# Fitting a minibinder to an AIG1-type G domain

A protein surface that mixes aromatic rings with charged side chains poses a double problem. A binder must cover the nonpolar patches while leaving the charges among them either paired or exposed to water. Here a 75-residue minibinder meets such a surface on an AIG1-type G domain-containing protein from Characoidei.

Target sequence: MELRAVVFGGKFSGKTLLINAVFSNNLPQNQKRTAHCQKHQGNVLGRELTLVDTPGWWKHFLLSDTATFLKQELIQGVSLVNPGPHAIILAIEIDIPFEEKHRKAAEDHLKLLGGQIWKYAFVVFTRSHSLRERTIEEHIEHEGKALQWLIEKCGNRYCEFDSTVPNNTSQIKQMLEMIENIVQRNNSCYFQIEAKILEEATEWRETVKTKAKSRELKQLEQGTELDKDGK

Starting binder: SKIDEIIEDLKEYSDNEDDEEIAIEAAEYLAEYSFFNDDDEFVDELKERLMKNFGSAFYYYFIKFASDDDFFVFR

Structure prediction before any mutation:
Amino acid sequence: MELRAVVFGGKFSGKTLLINAVFSNNLPQNQKRTAHCQKHQGNVLGRELTLVDTPGWWKHFLLSDTATFLKQELIQGVSLVNPGPHAIILAIEIDIPFEEKHRKAAEDHLKLLGGQIWKYAFVVFTRSHSLRERTIEEHIEHEGKALQWLIEKCGNRYCEFDSTVPNNTSQIKQMLEMIENIVQRNNSCYFQIEAKILEEATEWRETVKTKAKSRELKQLEQGTELDKDGK
Amino acid sequence: SKIDEIIEDLKEYSDNEDDEEIAIEAAEYLAEYSFFNDDDEFVDELKERLMKNFGSAFYYYFIKFASDDDFFVFR
Repeated sequence: MELRAVVFGGKFSGKTLLINAVFSNNLPQNQKRTAHCQKHQGNVLGRELTLVDTPGWWKHFLLSDTATFLKQELIQGVSLVNPGPHAIILAIEIDIPFEEKHRKAAEDHLKLLGGQIWKYAFVVFTRSHSLRERTIEEHIEHEGKALQWLIEKCGNRYCEFDSTVPNNTSQIKQMLEMIENIVQRNNSCYFQIEAKILEEATEWRETVKTKAKSRELKQLEQGTELDKDGK
Repeated sequence: SKIDEIIEDLKEYSDNEDDEEIAIEAAEYLAEYSFFNDDDEFVDELKERLMKNFGSAFYYYFIKFASDDDFFVFR
């Protein structure tokens, strides 16, 4: 069975560590930063799994404060999954208090992708070793209304993950079963971004490619060549 | 001002995150802004404020990201 998901979250939410633990990858130290979306594919517990890693947002930046490149990368993360993701994973680190500003940032950034995203979404609580003896349910109750709102918005779908446990088959299985349940509940449908949003993103990306190429050509030409117009 | 807001938001991370990691993220933000915008006054002012608050680590990564022609190119 093929399962496809995109992983979103704030900066330092542990998205890349989660993905690498799921696929049993080793990272060079530099690769824990995600400036661009990265697609990972492999067989995991008998499923063909695709996970796309995305850049994290600043946890108290609204969309209006967020760099345009980051907004486009969030859209690109969905577009990298063919024909579309079955599930949307929102990574939240458990060892940092979850406040209203974090809830607003998460809502605002996912809203960029369209309101239908929530029926495909679930939360993965990263760094769950920090729970020690508390259950994740006790943690959600203790954290308060901001986190509880977000969990409810995601259809009360959540699981936990501890990337410090080698070969954490139990928690990986729980995550894959959550994705499978979302697939079944949505009748094997997948999330799709509205065509207008994709068209605007495509136009902007072509502008970026043109600008990058212009900078590259200018650097290769080097030095002291004068413009024929006298400058 | 918007620059004051950005600096204050980034400084809130300093209580809970490695200052170098914050400097790297701030450098990425400014490099992106500089790549796509021709507002040299905003870029120069924000750069000076980020250098004051996050030091040479910020500047090193800013130059690294700003000089990489492929850093902001979609694949």

All structures and binding effects described here are model predictions, and experiments might show something different. Each mutant is compared with the reference, the best design up to that point.

## The binder's first two helices

The starting design has no reliable placement on the target, so its residues have no assignable contacts. The first mutant changes Tyr13 to Phe in helix 1, removing a hydroxyl group. Computed binding stays about level, the binder's position remains uncertain, and the change is set aside.

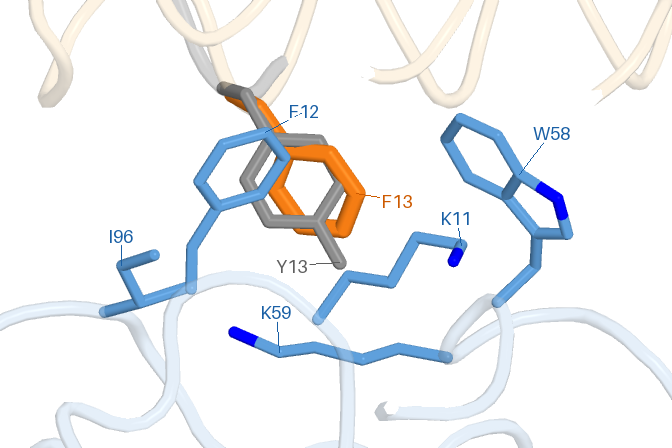
Tyr13 to Phe near target Phe12, Trp58 and Lys59, with the old binder overlaid on the new pose; old side chains are gray, new ones orange and target residues blue. Each close-up shows one of several predicted models, with close polar atoms joined by dashes; only those that persist from model to model count as bonds in the text.

In helix 2, the next change is Glu25 to Ser. It is predicted to be harmless but brings no benefit and is not kept. The binder still has no defined position.

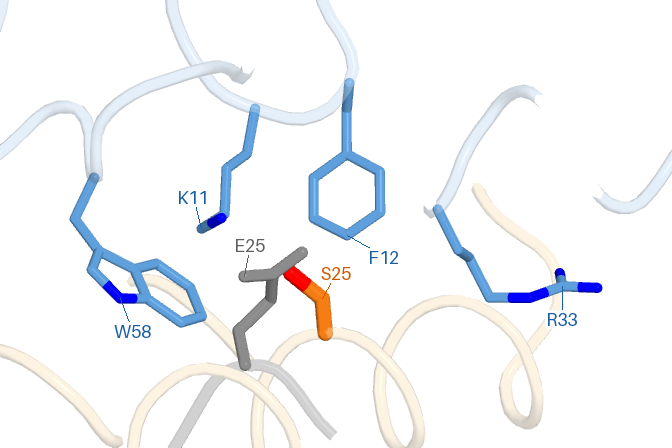
Glu25 to Ser, with target Lys11, Phe12, Arg33 and Trp58.

Glu25 to Leu is then combined with Arg75 to Thr at the C-terminus. The result is a predicted loss, and both are discarded. With no dependable pose, contacts cannot explain it.

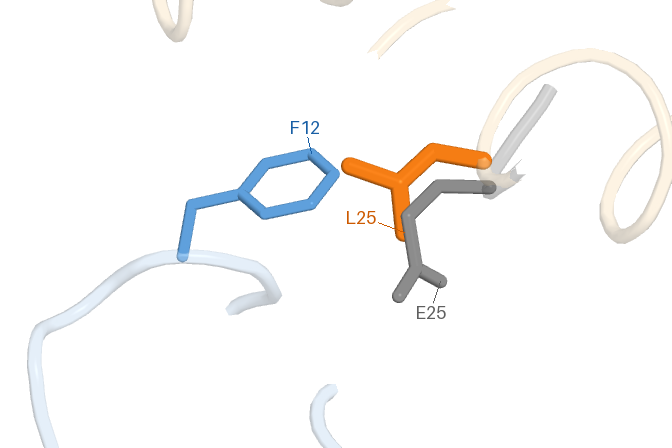
Glu25 to Leu beside target Phe12, with the old binder overlaid.

Another mutant pairs Glu21 to Leu with Glu25 to Arg, replacing acidic side chains on helix 2. Computed binding goes down, so the starting design remains the reference. The placement is still unresolved, and neither change can be singled out.

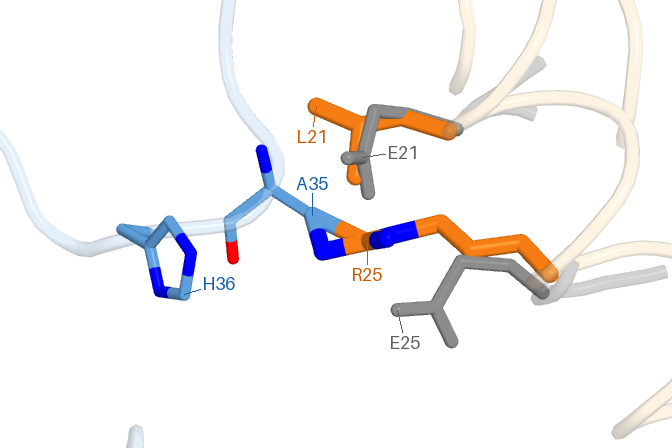
Glu21 to Leu and Glu25 to Arg, with target Ala35 and His36 and the old binder overlaid.

Next come Glu5 to Leu in helix 1 and Ser34 to Lys in helix 2. Together they give a large predicted gain and become the reference. The binder now settles into a defined pose, with Leu5 against target His60 and Lys34 just grazing target Arg215. Leucine plausibly covers a histidine ring at less cost than a water-loving carboxylate, but no mutant separates the two changes.

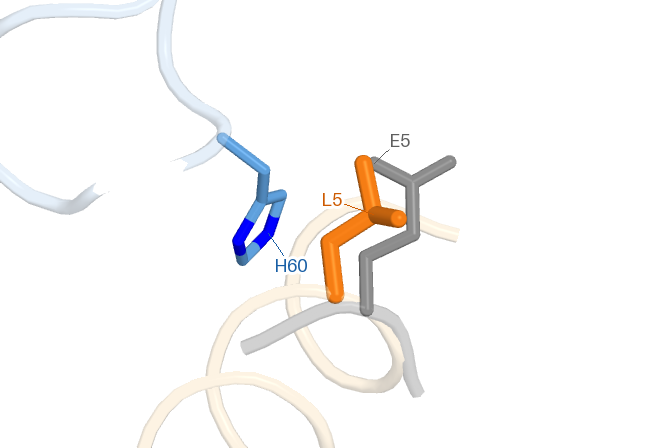
Glu5 to Leu beside target His60, with the old binder overlaid.

## Arginines and histidines around the site

Binder Ile24, in helix 2, rests against target Arg33. Changing Ile24 to Glu sends computed binding sharply up, and this mutant becomes the reference. Glutamate retains the packing and adds a salt bridge, which probably explains the benefit: its methylene groups can lie along the arginine while its tip pairs with the charge. Other contacts rearrange, with binder Glu25 reaching target Lys11 and binder Tyr29 reaching target Phe69.

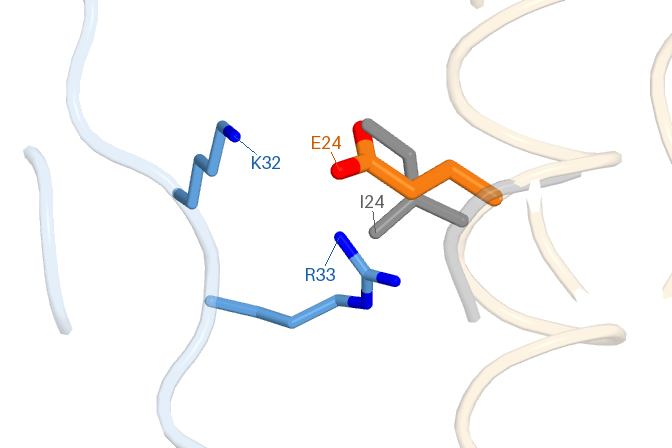
Ile24 to Glu, with target Lys32 and Arg33.

Farther along helix 2, the backbone of binder Phe35 hydrogen-bonds to target Arg215. Phe35 to Leu is predicted to be harmful and is dropped. The leucine makes only glancing contact, and the hydrogen bond disappears. Since both residues have the same backbone atoms, the ring may help hold that backbone in position.

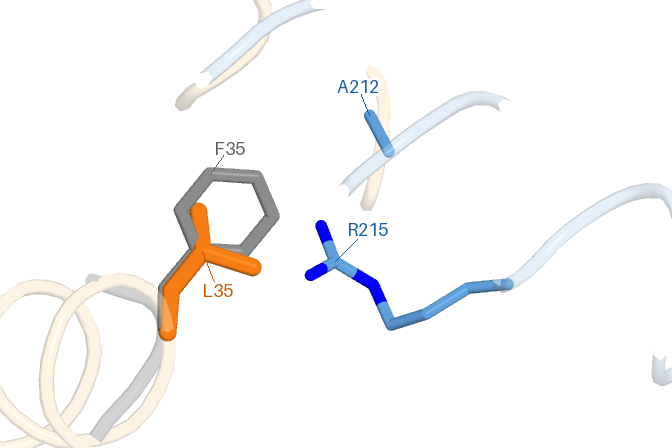
Phe35 to Leu, with target Ala212 and Arg215.

The following mutant changes Lys2 to Thr and Glu12 to Arg in helix 1. In the reference, Lys2 lies on target Phe61 and Asp65, while Glu12 touches target Ile96 and hydrogen-bonds to His102. The pair causes a large predicted loss and is rejected. The binder no longer has a reliable pose. Arginine might be repelled by nearby target Lys101, or threonine might be too short to replace lysine; their effects cannot be separated.

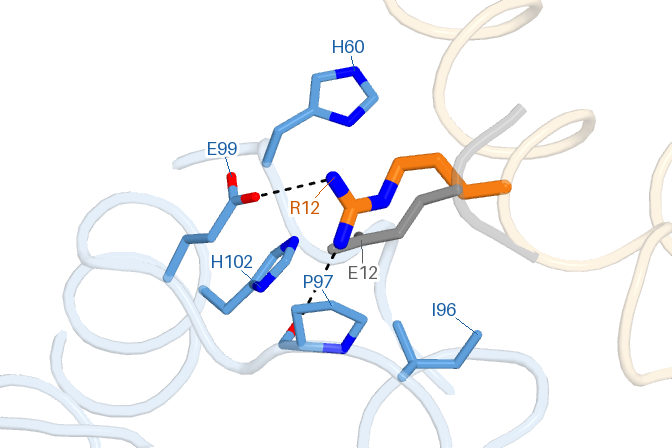
Glu12 to Arg, with target His60, Ile96 and His102.

In the binder's C-terminal loop, Val73 only brushes target His36. With Val73 to Gly, computed binding falls, so valine stays. Glycine makes similarly faint contact, but its neighbours lose packing: binder Phe72 with target Ala35, and binder Phe74 with target Trp204. A more flexible loop probably presents these rings less well.

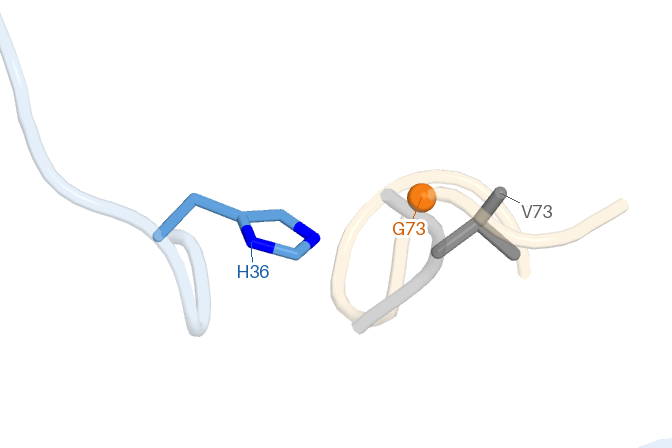
Val73 to Gly beside target His36, with the old binder overlaid.

Back in helix 1, Glu8 packs on target His60 and forms a salt bridge with Lys101. Reversing its charge, Glu8 to Lys, leaves predicted binding essentially unchanged, and the reference stands. Lysine keeps the His60 contact but loses the bridge. That bridge may be worth little, or its loss may be offset by a new one between binder Asp38 and target Arg215.

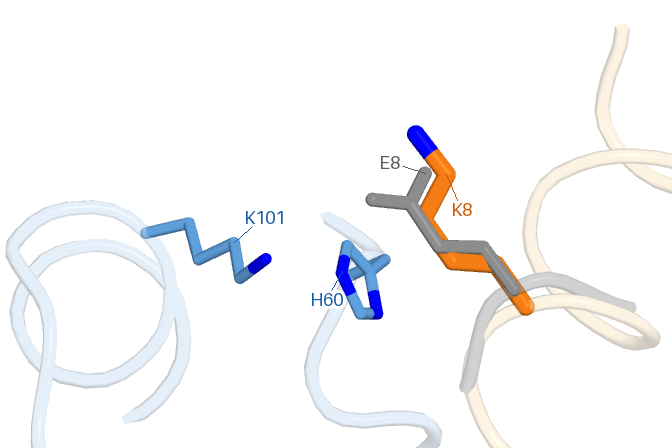
Glu8 to Lys, with target His60 and Lys101.

## The target's aromatic patch

Binder Tyr29, in helix 2, lies against target Trp58 and Phe69. Tyr29 to Asp produces a steep predicted loss and is not retained. Aspartate still touches Trp58 and even hydrogen-bonds to it, but the pose shifts, and neither it nor binder Tyr33 contacts Phe69. A small, charged group is apparently a poor substitute for a ring spanning this nonpolar surface.

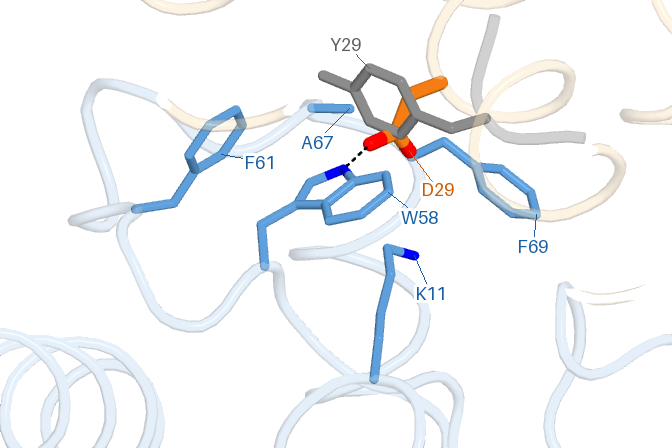
Tyr29 to Asp, with target Trp58, Phe61 and Phe69.

One helical turn onward, binder Tyr33 covers target Ala67 and Phe69. When the change is Tyr33 to Gly, computed binding drops heavily, so tyrosine remains. Glycine makes no lasting contact, the binder moves, and its Tyr29 and Glu32 also leave Phe69. Lost nonpolar coverage is the likely cause, perhaps compounded by glycine's tendency to weaken helices.

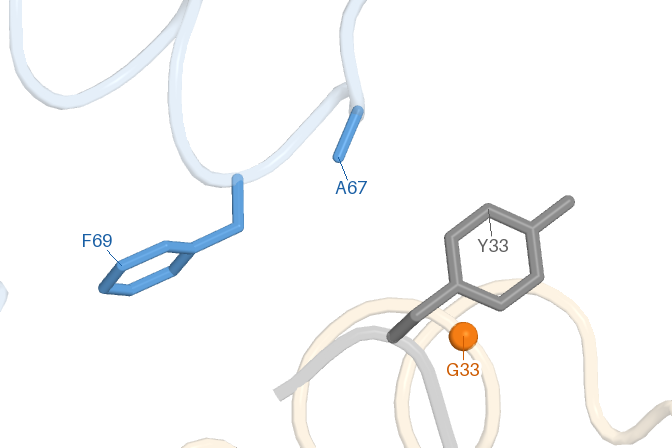
Tyr33 to Gly, with target Ala67 and Phe69.

Tyr13 to Phe now returns in the current reference, where the tyrosine hydrogen-bonds to the backbone of target Lys11 and packs on Phe12, Lys59 and Ile96. This time it is predicted to be helpful, and the mutant becomes the reference. The ring gives up the hydrogen bond and Ile96, packing instead among Lys11, Phe12, Trp58 and Lys59, while binder Glu8 gains a hydrogen bond to target His60. Without its hydroxyl, the ring may sit more snugly. The earlier neutral result suggests that this advantage appears only once the binder has a settled position.

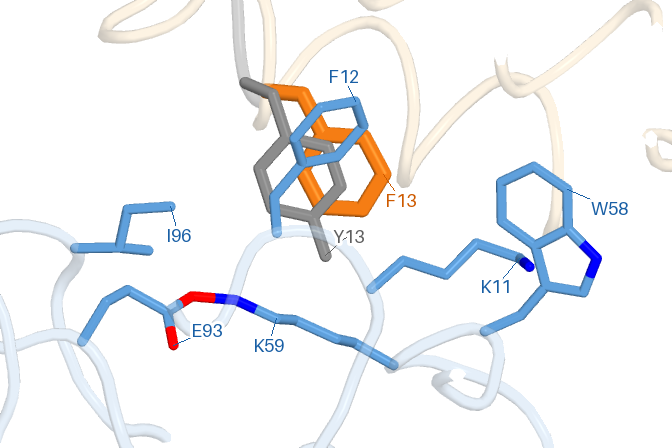
Tyr13 to Phe, with target Lys11, Phe12, Trp58 and Lys59.

## The edge near target Asp95 and Arg127

At the end of helix 1, binder Asn16 touches target Asp95 and hydrogen-bonds to its backbone. Asn16 to Ile is predicted to be very harmful and is discarded. Isoleucine packs on Asp95 and Ile96, but the hydrogen bond is gone and the pose shifts, pulling binder Phe65 and Phe71 away from target Arg33 and Thr34. The amide probably helps align the whole binder, which nonpolar contact here fails to do.

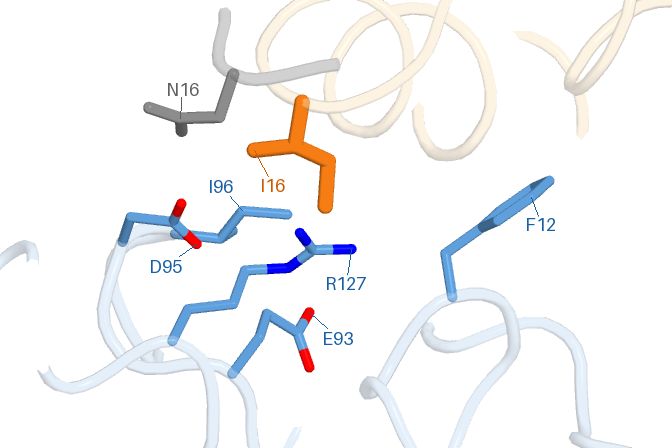
Asn16 to Ile, with target Asp95 and Ile96.

In the adjoining loop, binder Glu17 packs on target Phe12 and forms a salt bridge with Arg127. Glu17 to Phe brings a predicted loss, leaving the reference in place. The ring still meets Phe12, but the bridge is lost and the binder shifts, taking its Tyr29 and Glu32 off target Phe69. This position seems to need charge pairing more than extra aromatic surface.

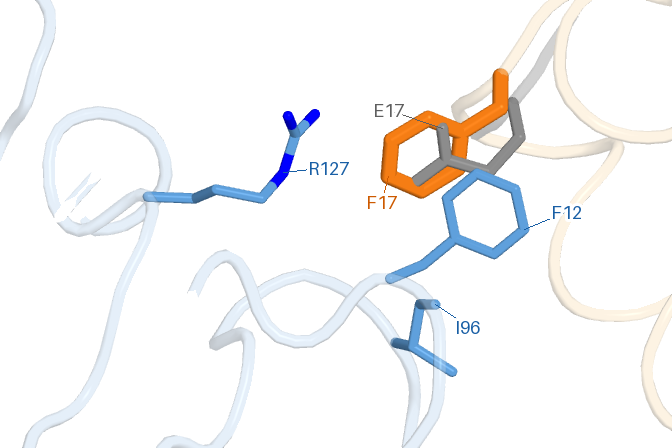
Glu17 to Phe, with target Phe12, Ile96 and Arg127.

## The assembled interface

The best design carries Glu5 to Leu, Tyr13 to Phe, Ile24 to Glu and Ser34 to Lys. Its computed binding is far better than that of the start, and its interface is modelled with confidence.

Final binder: SKIDLIIEDLKEFSDNEDDEEIAEEAAEYLAEYKFFNDDDEFVDELKERLMKNFGSAFYYYFIKFASDDDFFVFR

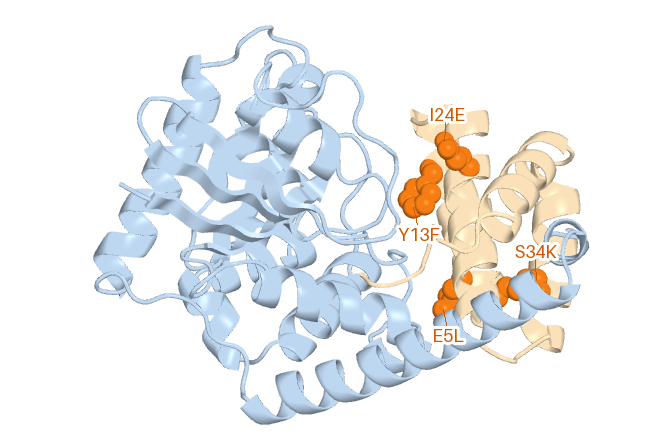
The final complex, with the target pale blue, the binder pale orange and the changed side chains as orange spheres.

The predictions favor rings over the target's aromatic patch: binder Phe13 against Phe12 and Trp58, and binder Tyr29 and Tyr33 against Phe69. Binder Leu5 adds nonpolar cover over target His60 and Phe61, although its benefit is seen only together with Lys34. Keeping binder Phe35 by target Arg215 is also favored, as is Val73 in the loop that presents Phe74 to target Trp204.

Around these contacts, the predictions favor matched polar groups: glutamate at binder positions 24 and 17 for target Arg33 and Arg127, and asparagine at 16 for the Asp95 backbone. Binder position 8 tolerates either charge. The changes to avoid are nonpolar residues at 16, 17 or 24, aspartate at 29, glycine at 33 or 73, leucine at 35, and the combination of threonine at 2 with arginine at 12.